Scientist: What is the target, and where does the binder sit?

Colleague: It is the ribonuclease VapC from Nitrospirillum. The site is a patch of helices and adjoining loops, with nonpolar side chains and exposed backbone, bordered by acidic residues. Every structure and binding outcome here is computed, and none is measured.

Scientist: The target sequence is MSLMVIDASVALKWVCEEAGSETAATFLDGRPLAAPSLWLTEAANALWKLAQRKILTPDEAEERLSFLVGAPVRLIDTVSLLPAALRIARTLEHPVYDCVYLATAMHLSAKVVTADKRFYETAKTHPLYAETVMALHLMGTSSS

The starting binder, an 89-residue minibinder, is KLSKKFAKDLFKRFAFSLVRQFLNENADDDDDDLEDEAEEIAREDFARFEEFLERKEDDDDDDDDDDVADKFREFLENLRERLEELRKQ

Predicted starting complex, target first:
């Protein structure tokens, strides 16, 4: 099975009942999964925002982050990838913390799956990165 | 406030993925014994987590969410450790 890089938007589908959760769960099939270590920090921030909006209680947000710590995802050291991520961010005119995922995927010769439509659309428009990024919502409709 | 069903289903998915990752990295095509041992380890681990959840519901003392999350992580880490021990054999 080919290695897949995931971002925080996919991870949230595993621990929050949302559109796309069923598709995201199919990645828990034994394929190698990787993410830059920033991944958990971004997930924590997203869960914090849900608690601030009272969609989750603070205890629920903490519990869901704790579940993600146990996820079968290999964390990749980000520091060595930052120069590449900064070059990607310059090219895409997009924030570096999203471009770290592209840098990680390219380093591992893998694709990155995201549920973040803005990140997907930005990367998809550039020939260097269009084959590296995959949108979660498009994967659930592919039956053939 | 997570339901027991949700925690059990998520644990099962994470444990299954860990076992398959281990086998994909370590098993030769004809290594049925390694596969059987790894799957037995995971099944035992899941059964213990499931038993914990059932006993917690029957016990009026404690419904602290941290206990579930702590055991979830603890049992998955134990699974990782037992798989690593199996690899070294």
């Amino acid at each position: 099975m080919s290695l897949m890089v995931i971002d925080a938007s996919v991870a949230l589908k595993w621990v929050c009942e949302e559109a796309g959760s069923e598709t995201a769960a199919t990645f828990l099939d034994g394929r190698p999964l990787a993410a830059p270590s920033l991944w958990l920090t971004e997930a924590a921030n997203a869960l914090w925002k849900l608690a601030q909006r009272k969609i989750l209680t603070p205890d629920e947000a903490e519990e869901r982050l704790s579940f993600l710590v146990g996820a079968p995802v290999r964390l990749i050291d980000t520091v060595s990838l930052l120069p590449a991520a900064l070059r990607i961010a310059r090219t895409l005119e997009h924030p570096v913390y999203d471009c770290v995922y592209l840098a990680t995927a390219m380093h591992l010769s893998a694709k990155v799956v995201t549920a973040d439509k803005r990140f997907y659309e930005t990367a998809k428009t550039h020939p260097l990165y269009a084959e590296t990024v995959m949108a979660l919502h498009l994967m659930g409709t592919s039956s053939s | 406030k997570l339901s027991k069903k949700f925690a059990k289903d998520l644990f099962k998915r994470f444990a299954f993925s860990l076992v398959r990752q281990f086998l994909n990295e370590n098993a030769d095509d004809d290594d049925d014994d390694l596969e059987d041992e790894a799957e037995e380890i995971a099944r035992e681990d899941f059964a213990r987590f499931e038993e914990f959840l059932e006993r917690k519901e029957d016990d009026d003392d404690d419904d602290d969410d941290d206990d579930v999350a702590d055991k979830f992580r603890e049992f998955l880490e134990n699974l990782r450790e037992r798989l690593e021990e199996l690899r070294k054999q």

How do they meet?

Colleague: The binder's first helix runs past target F67, W14 and L28 to the loops around G30 and P72. Its third helix lies along target S66 to A71. Each variant is compared with the baseline, the best design so far.

Scientist: What does A69F, in the binder's third helix, do?

Colleague: The variant is predicted to bind more weakly, so the baseline stands. Alanine only grazes target E63, S66 and F67, while phenylalanine leans against R64 and F67. The added contact doesn't help, perhaps because a rigid ring fits awkwardly here.

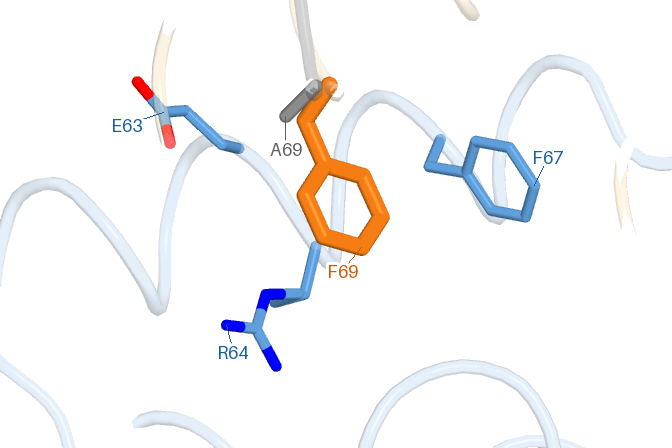
A69F beside target E63, R64 and F67, with the old binder laid onto the new pose, the old side chain gray, the new one orange and the target blue. Throughout, dashed lines are the polar contacts of just the one model drawn; a bond that most other predictions lack is treated as absent in the text.

Scientist: And F14H, in the first helix?

Colleague: That is expected to reduce affinity sharply, and is dropped. Binder F14 nestles among target W14, L28, G70, A71 and P72. With histidine, the binder has no reliable placement. A smaller, polar ring probably suits this greasy pocket poorly.

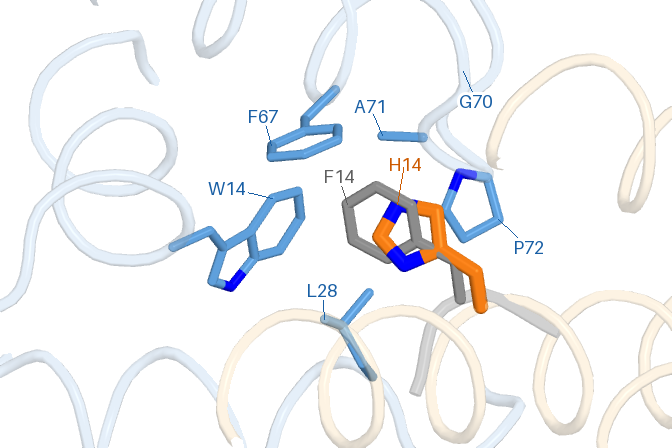
F14H with target W14, L28, F67, G70, A71 and P72.

Scientist: How about E77Q, in the third helix?

Colleague: It is predicted to be neutral, so E77 stays. Neither glutamate nor glutamine keeps a lasting contact with the target, which may be why removing the charge matters little.

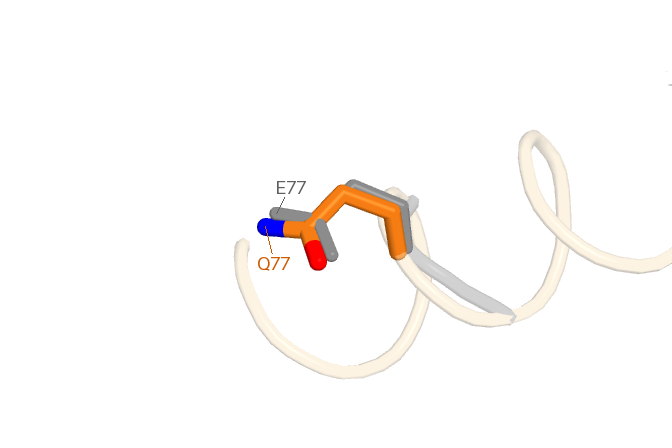
E77Q, with no target residue near enough to draw.

Scientist: What about D65I, in the loop before that helix?

Colleague: Predicted binding is about the same, and the replacement isn't kept. Binder D65 sits near the like charge of target E63, whereas isoleucine rests against that residue. Removing a possible repulsion sounds helpful, but this one seems to cost little.

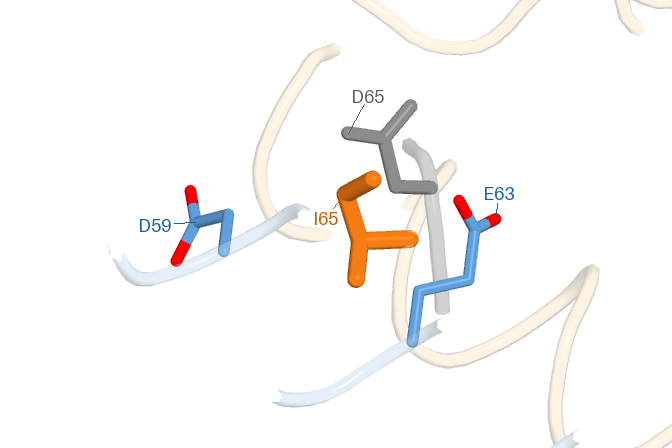
D65I near target D59 and E63.

Scientist: And K1R, at the binder's N-terminus?

Colleague: Affinity is expected to hold steady, so lysine remains. It only brushes target E60, while arginine forms a hydrogen bond to E60 through its own backbone. That bond needs no particular side chain.

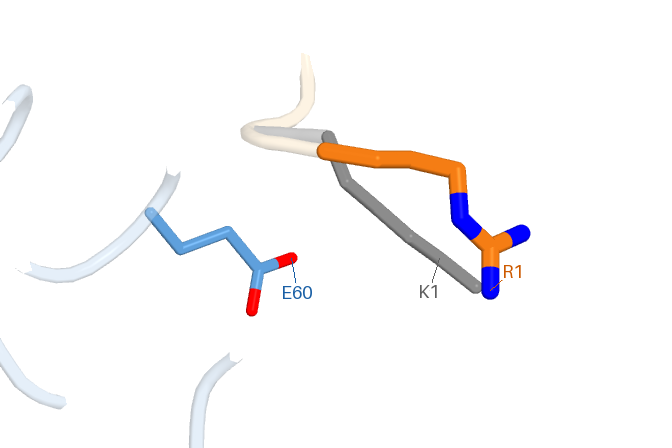
K1R next to target E60.

Scientist: What happens with F14T?

Colleague: It is predicted to diminish binding greatly, and F14 is retained. The ring's contacts around target W14, L28 and P72 give way to an uncertain pose. Threonine is short and partly polar, so it likely cannot fill the pocket.

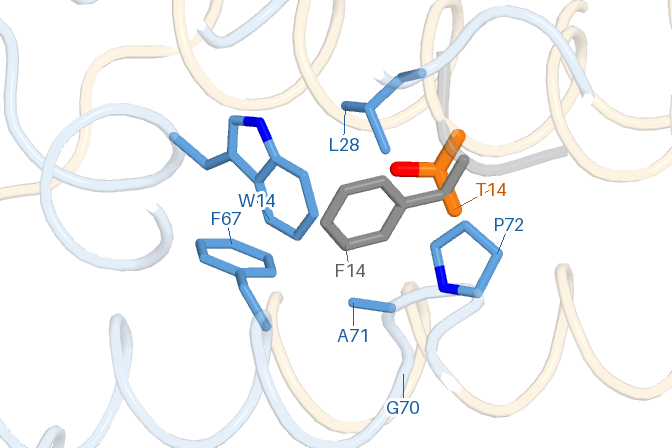
F14T with target W14, L28, F67, G70, A71 and P72.

Scientist: How does A69R fare?

Colleague: The prediction is neutral, leaving the baseline unchanged. Where alanine makes only glancing contact, arginine forms a salt bridge with target E62, hydrogen-bonds to the backbone of D59 and lies against E63 and S66. However, binder R73 loses its hydrogen bond to target S66, so gains and losses may cancel.

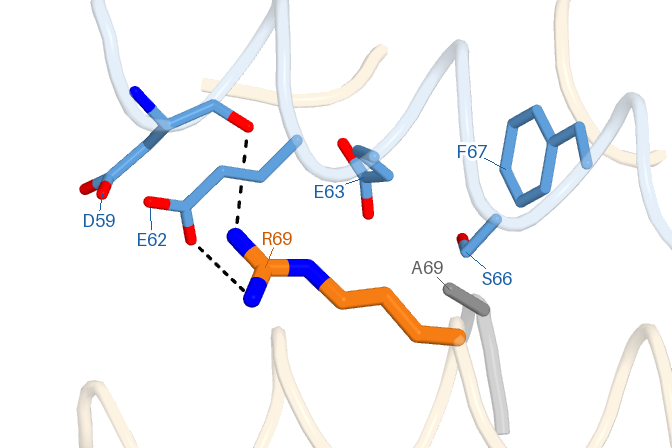
A69R among target D59, E62, E63, S66 and F67.

Scientist: And A69G?

Colleague: This variant is predicted to bind more tightly and becomes the baseline. Glycine grazes target E63, S66 and F67 just as alanine does. Binder D65 is no longer close to target E63, but removing that charge with D65I makes no predicted difference. The contacts don't really explain the gain.

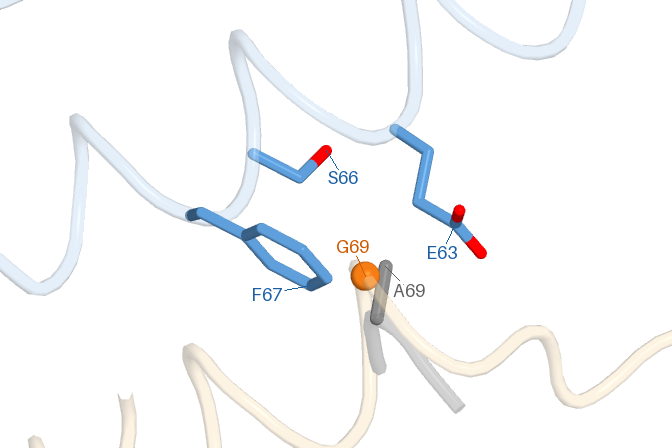
A69G beside target E63, S66 and F67.

Scientist: With G69 in place, what does F14R do?

Colleague: It is predicted to be strongly deleterious, and is discarded. Phenylalanine's fit between target W14, L28 and P72 is replaced by no dependable pose at all. Arginine has the reach, but burying its charge among nonpolar groups is probably costly.

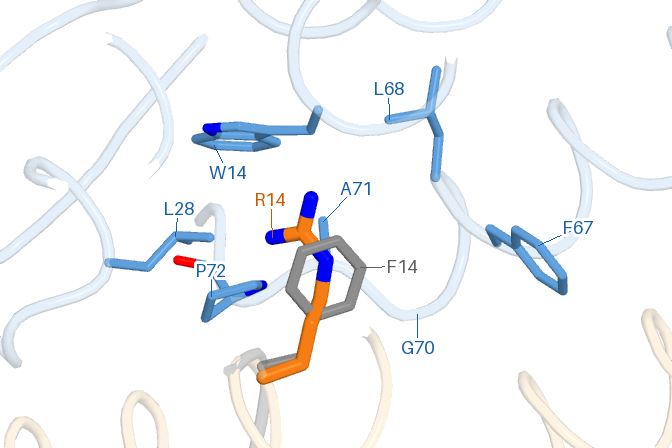
F14R laid onto the earlier design's pose, with target W14, L28, F67, L68, G70, A71 and P72.

Scientist: What about F14A?

Colleague: Affinity is expected to fall steeply, so the baseline stays. Of the ring's partners, alanine keeps only target P72. Binder S17 gains a hydrogen bond to the backbone of target G30 while binder N24 loses one, and binder R73 settles against target G70. Alanine is nonpolar, so the pocket appears to need bulk too.

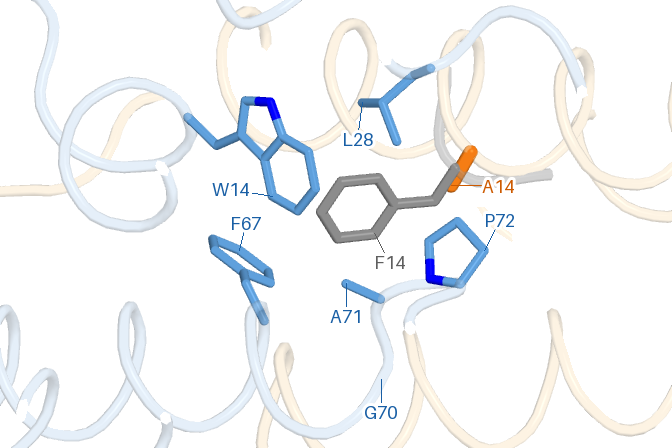
F14A with target W14, L28, F67, G70, A71 and P72.

Scientist: And L10V, a turn earlier in that helix?

Colleague: No real change in binding is predicted, and L10 stays. Leucine presses against target W14 and F67, whereas the shorter valine only skims them and V15. The backbone of binder L2 also gains a hydrogen bond to target E60. Position 10 seems to tolerate some trimming.

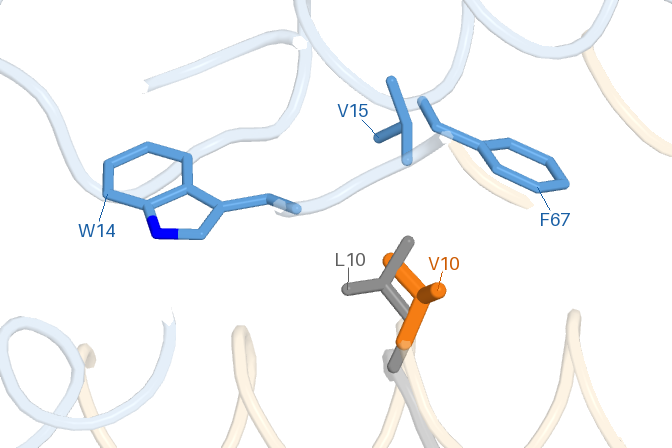
L10V near target W14, V15 and F67.

Scientist: How does F14M compare?

Colleague: It is predicted to be neutral and isn't adopted. Methionine keeps target L28, A71 and P72 but loses W14 and G70, and binder S17 gains a hydrogen bond to the backbone of target G30. A long, nonpolar side chain can apparently stand in for the ring.

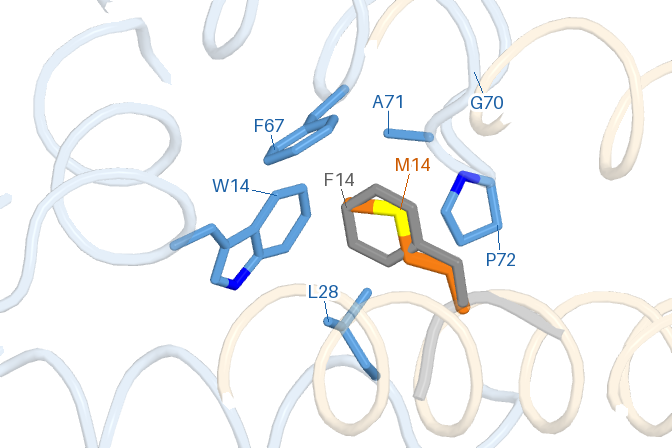
F14M with target W14, L28, F67, G70, A71 and P72.

Scientist: What does S17W, also in the first helix, do?

Colleague: The variant is predicted to bind far more weakly, so serine stays. Serine sits against target L28 and P72. Tryptophan adds D29, G30 and L33, plus a hydrogen bond to the R31 backbone, and binder R73 gains target G70. But binder R13, F14 and F16 lose their contacts with target L28, G70 and D29, respectively. The large ring may wedge its own helix out of position.

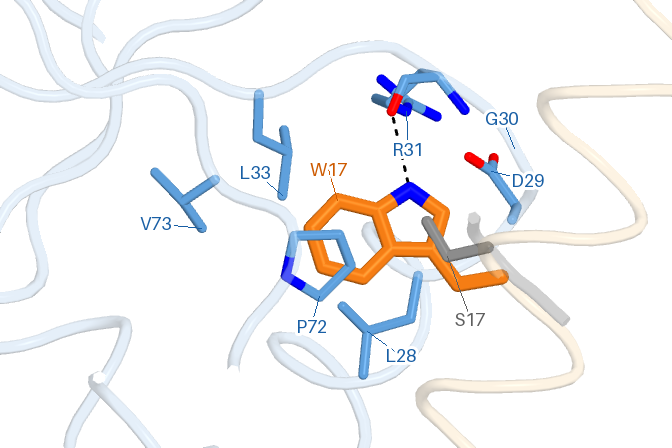
S17W among target L28, D29, G30, R31, L33, P72 and V73.

Scientist: And A7I, near the start of that helix?

Colleague: It is expected to enhance affinity, and joins G69 in the baseline. Alanine hardly reaches target F67, while isoleucine sits firmly against it. The larger hydrocarbon side chain plausibly fills a gap beside the aromatic ring.

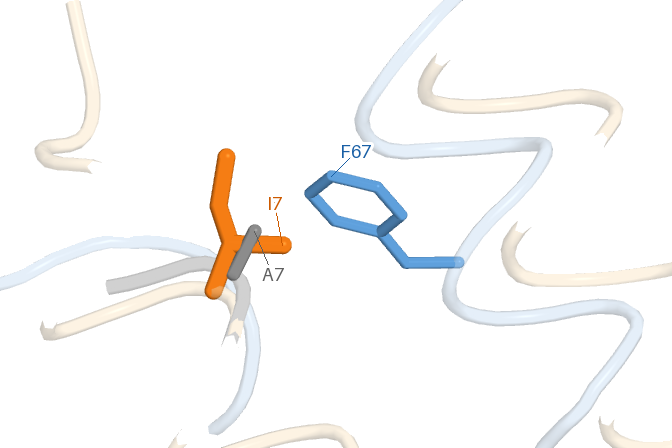
A7I next to target F67.

Scientist: What about R20M, farther along?

Colleague: Predicted affinity hardly moves, so R20 remains. Arginine and methionine both lie against target G30, which suggests that the contact doesn't depend on charge.

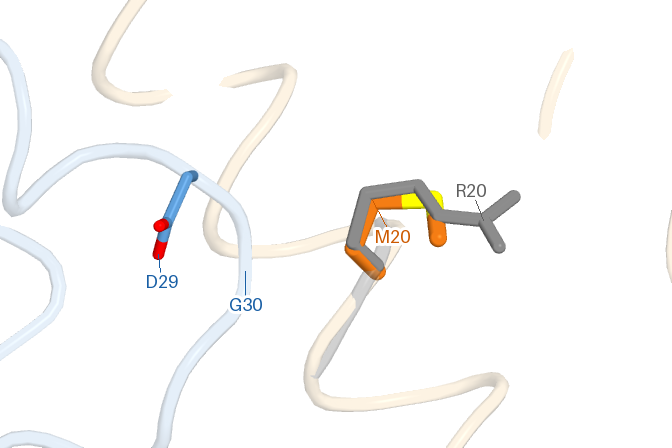
R20M near target D29 and G30.

Scientist: How does F14M fare with I7 present?

Colleague: Again it is predicted to be neutral, and F14 stays. Methionine holds target L28, A71 and P72 and gives up W14 and G70. This time binder S17 gains no hydrogen bond, so that bond is probably not why methionine is tolerated.

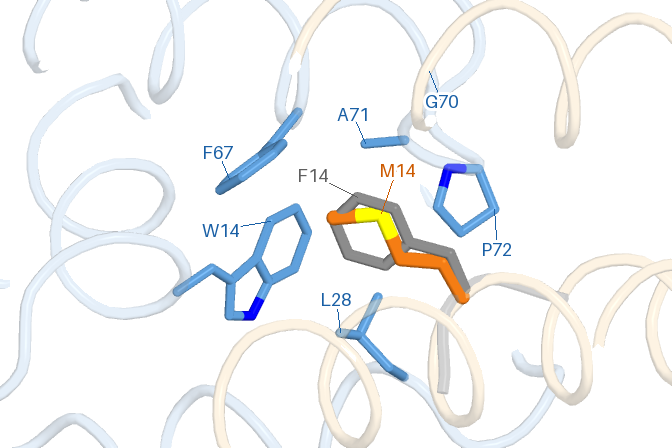
F14M in the I7 binder, with target W14, L28, F67, G70, A71 and P72.

Scientist: And F72M, in the third helix?

Colleague: That is predicted to diminish binding severely, and is left out. Both side chains contact target F67, and binder K1 even gains packing against target E60, so the contacts don't account for the loss. The rigid ring may fit F67 better or brace the binder's own fold.

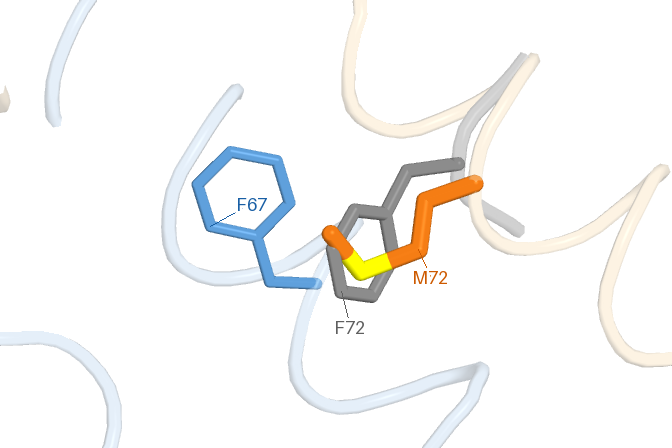
F72M beside target F67.

Scientist: What does V68H, in the same helix, do?

Colleague: It is expected to reduce affinity, so valine stays. Valine sits snugly against target F67, but histidine only brushes F67 and E63. Binder K1 also loses its backbone hydrogen bond to target E60, and binder L10 loses target W14. A larger, polar ring seems to unsettle this nonpolar cluster.

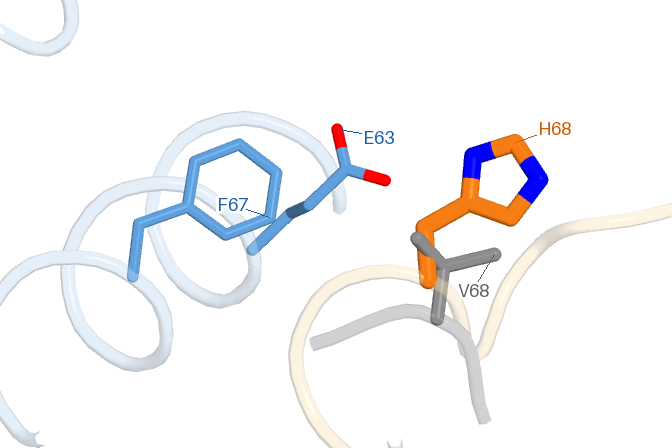
V68H near target E63 and F67.

Scientist: Which design comes out best overall?

Colleague: The one carrying A69G and A7I. It is predicted to bind far more tightly than the start, with a confidently modelled interface. Its sequence is KLSKKFIKDLFKRFAFSLVRQFLNENADDDDDDLEDEAEEIAREDFARFEEFLERKEDDDDDDDDDDVGDKFREFLENLRERLEELRKQ

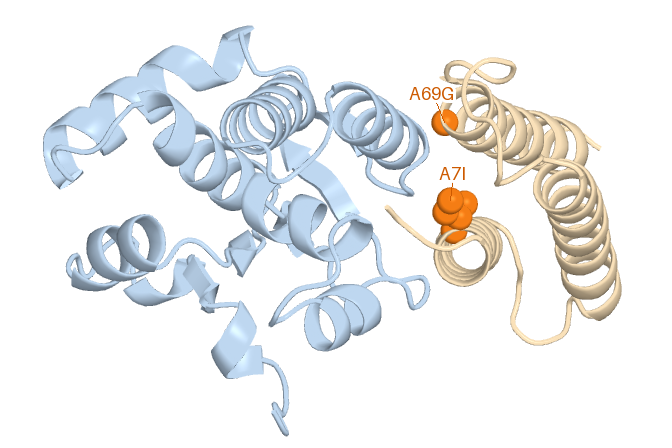
The whole final complex, with the target pale blue, the binder pale orange and the changed positions, A7I and A69G, as orange spheres.

Scientist: So what does this target want from a binder?

Colleague: The predictions favor nonpolar packing in two places. The pocket formed by target W14, L28, G70, A71 and P72 wants a large nonpolar residue at binder position 14, either phenylalanine or methionine. Target F67 wants a hydrophobic cluster around it, with isoleucine at binder position 7, leucine or valine at 10, valine at 68 and phenylalanine at 72. Glycine is favored at binder 69, and serine over tryptophan at 17. Binder Q21, N24 and R80 hydrogen-bond to the target's loop backbone in the model, though no variant tests them.

The predictions disfavor small, polar or charged residues at binder 14, bulky rings at 17 and 69, histidine at 68 and methionine at 72. Changing charges around the rim brings no predicted gain, and extra contacts can mislead when a side chain displaces its neighbors.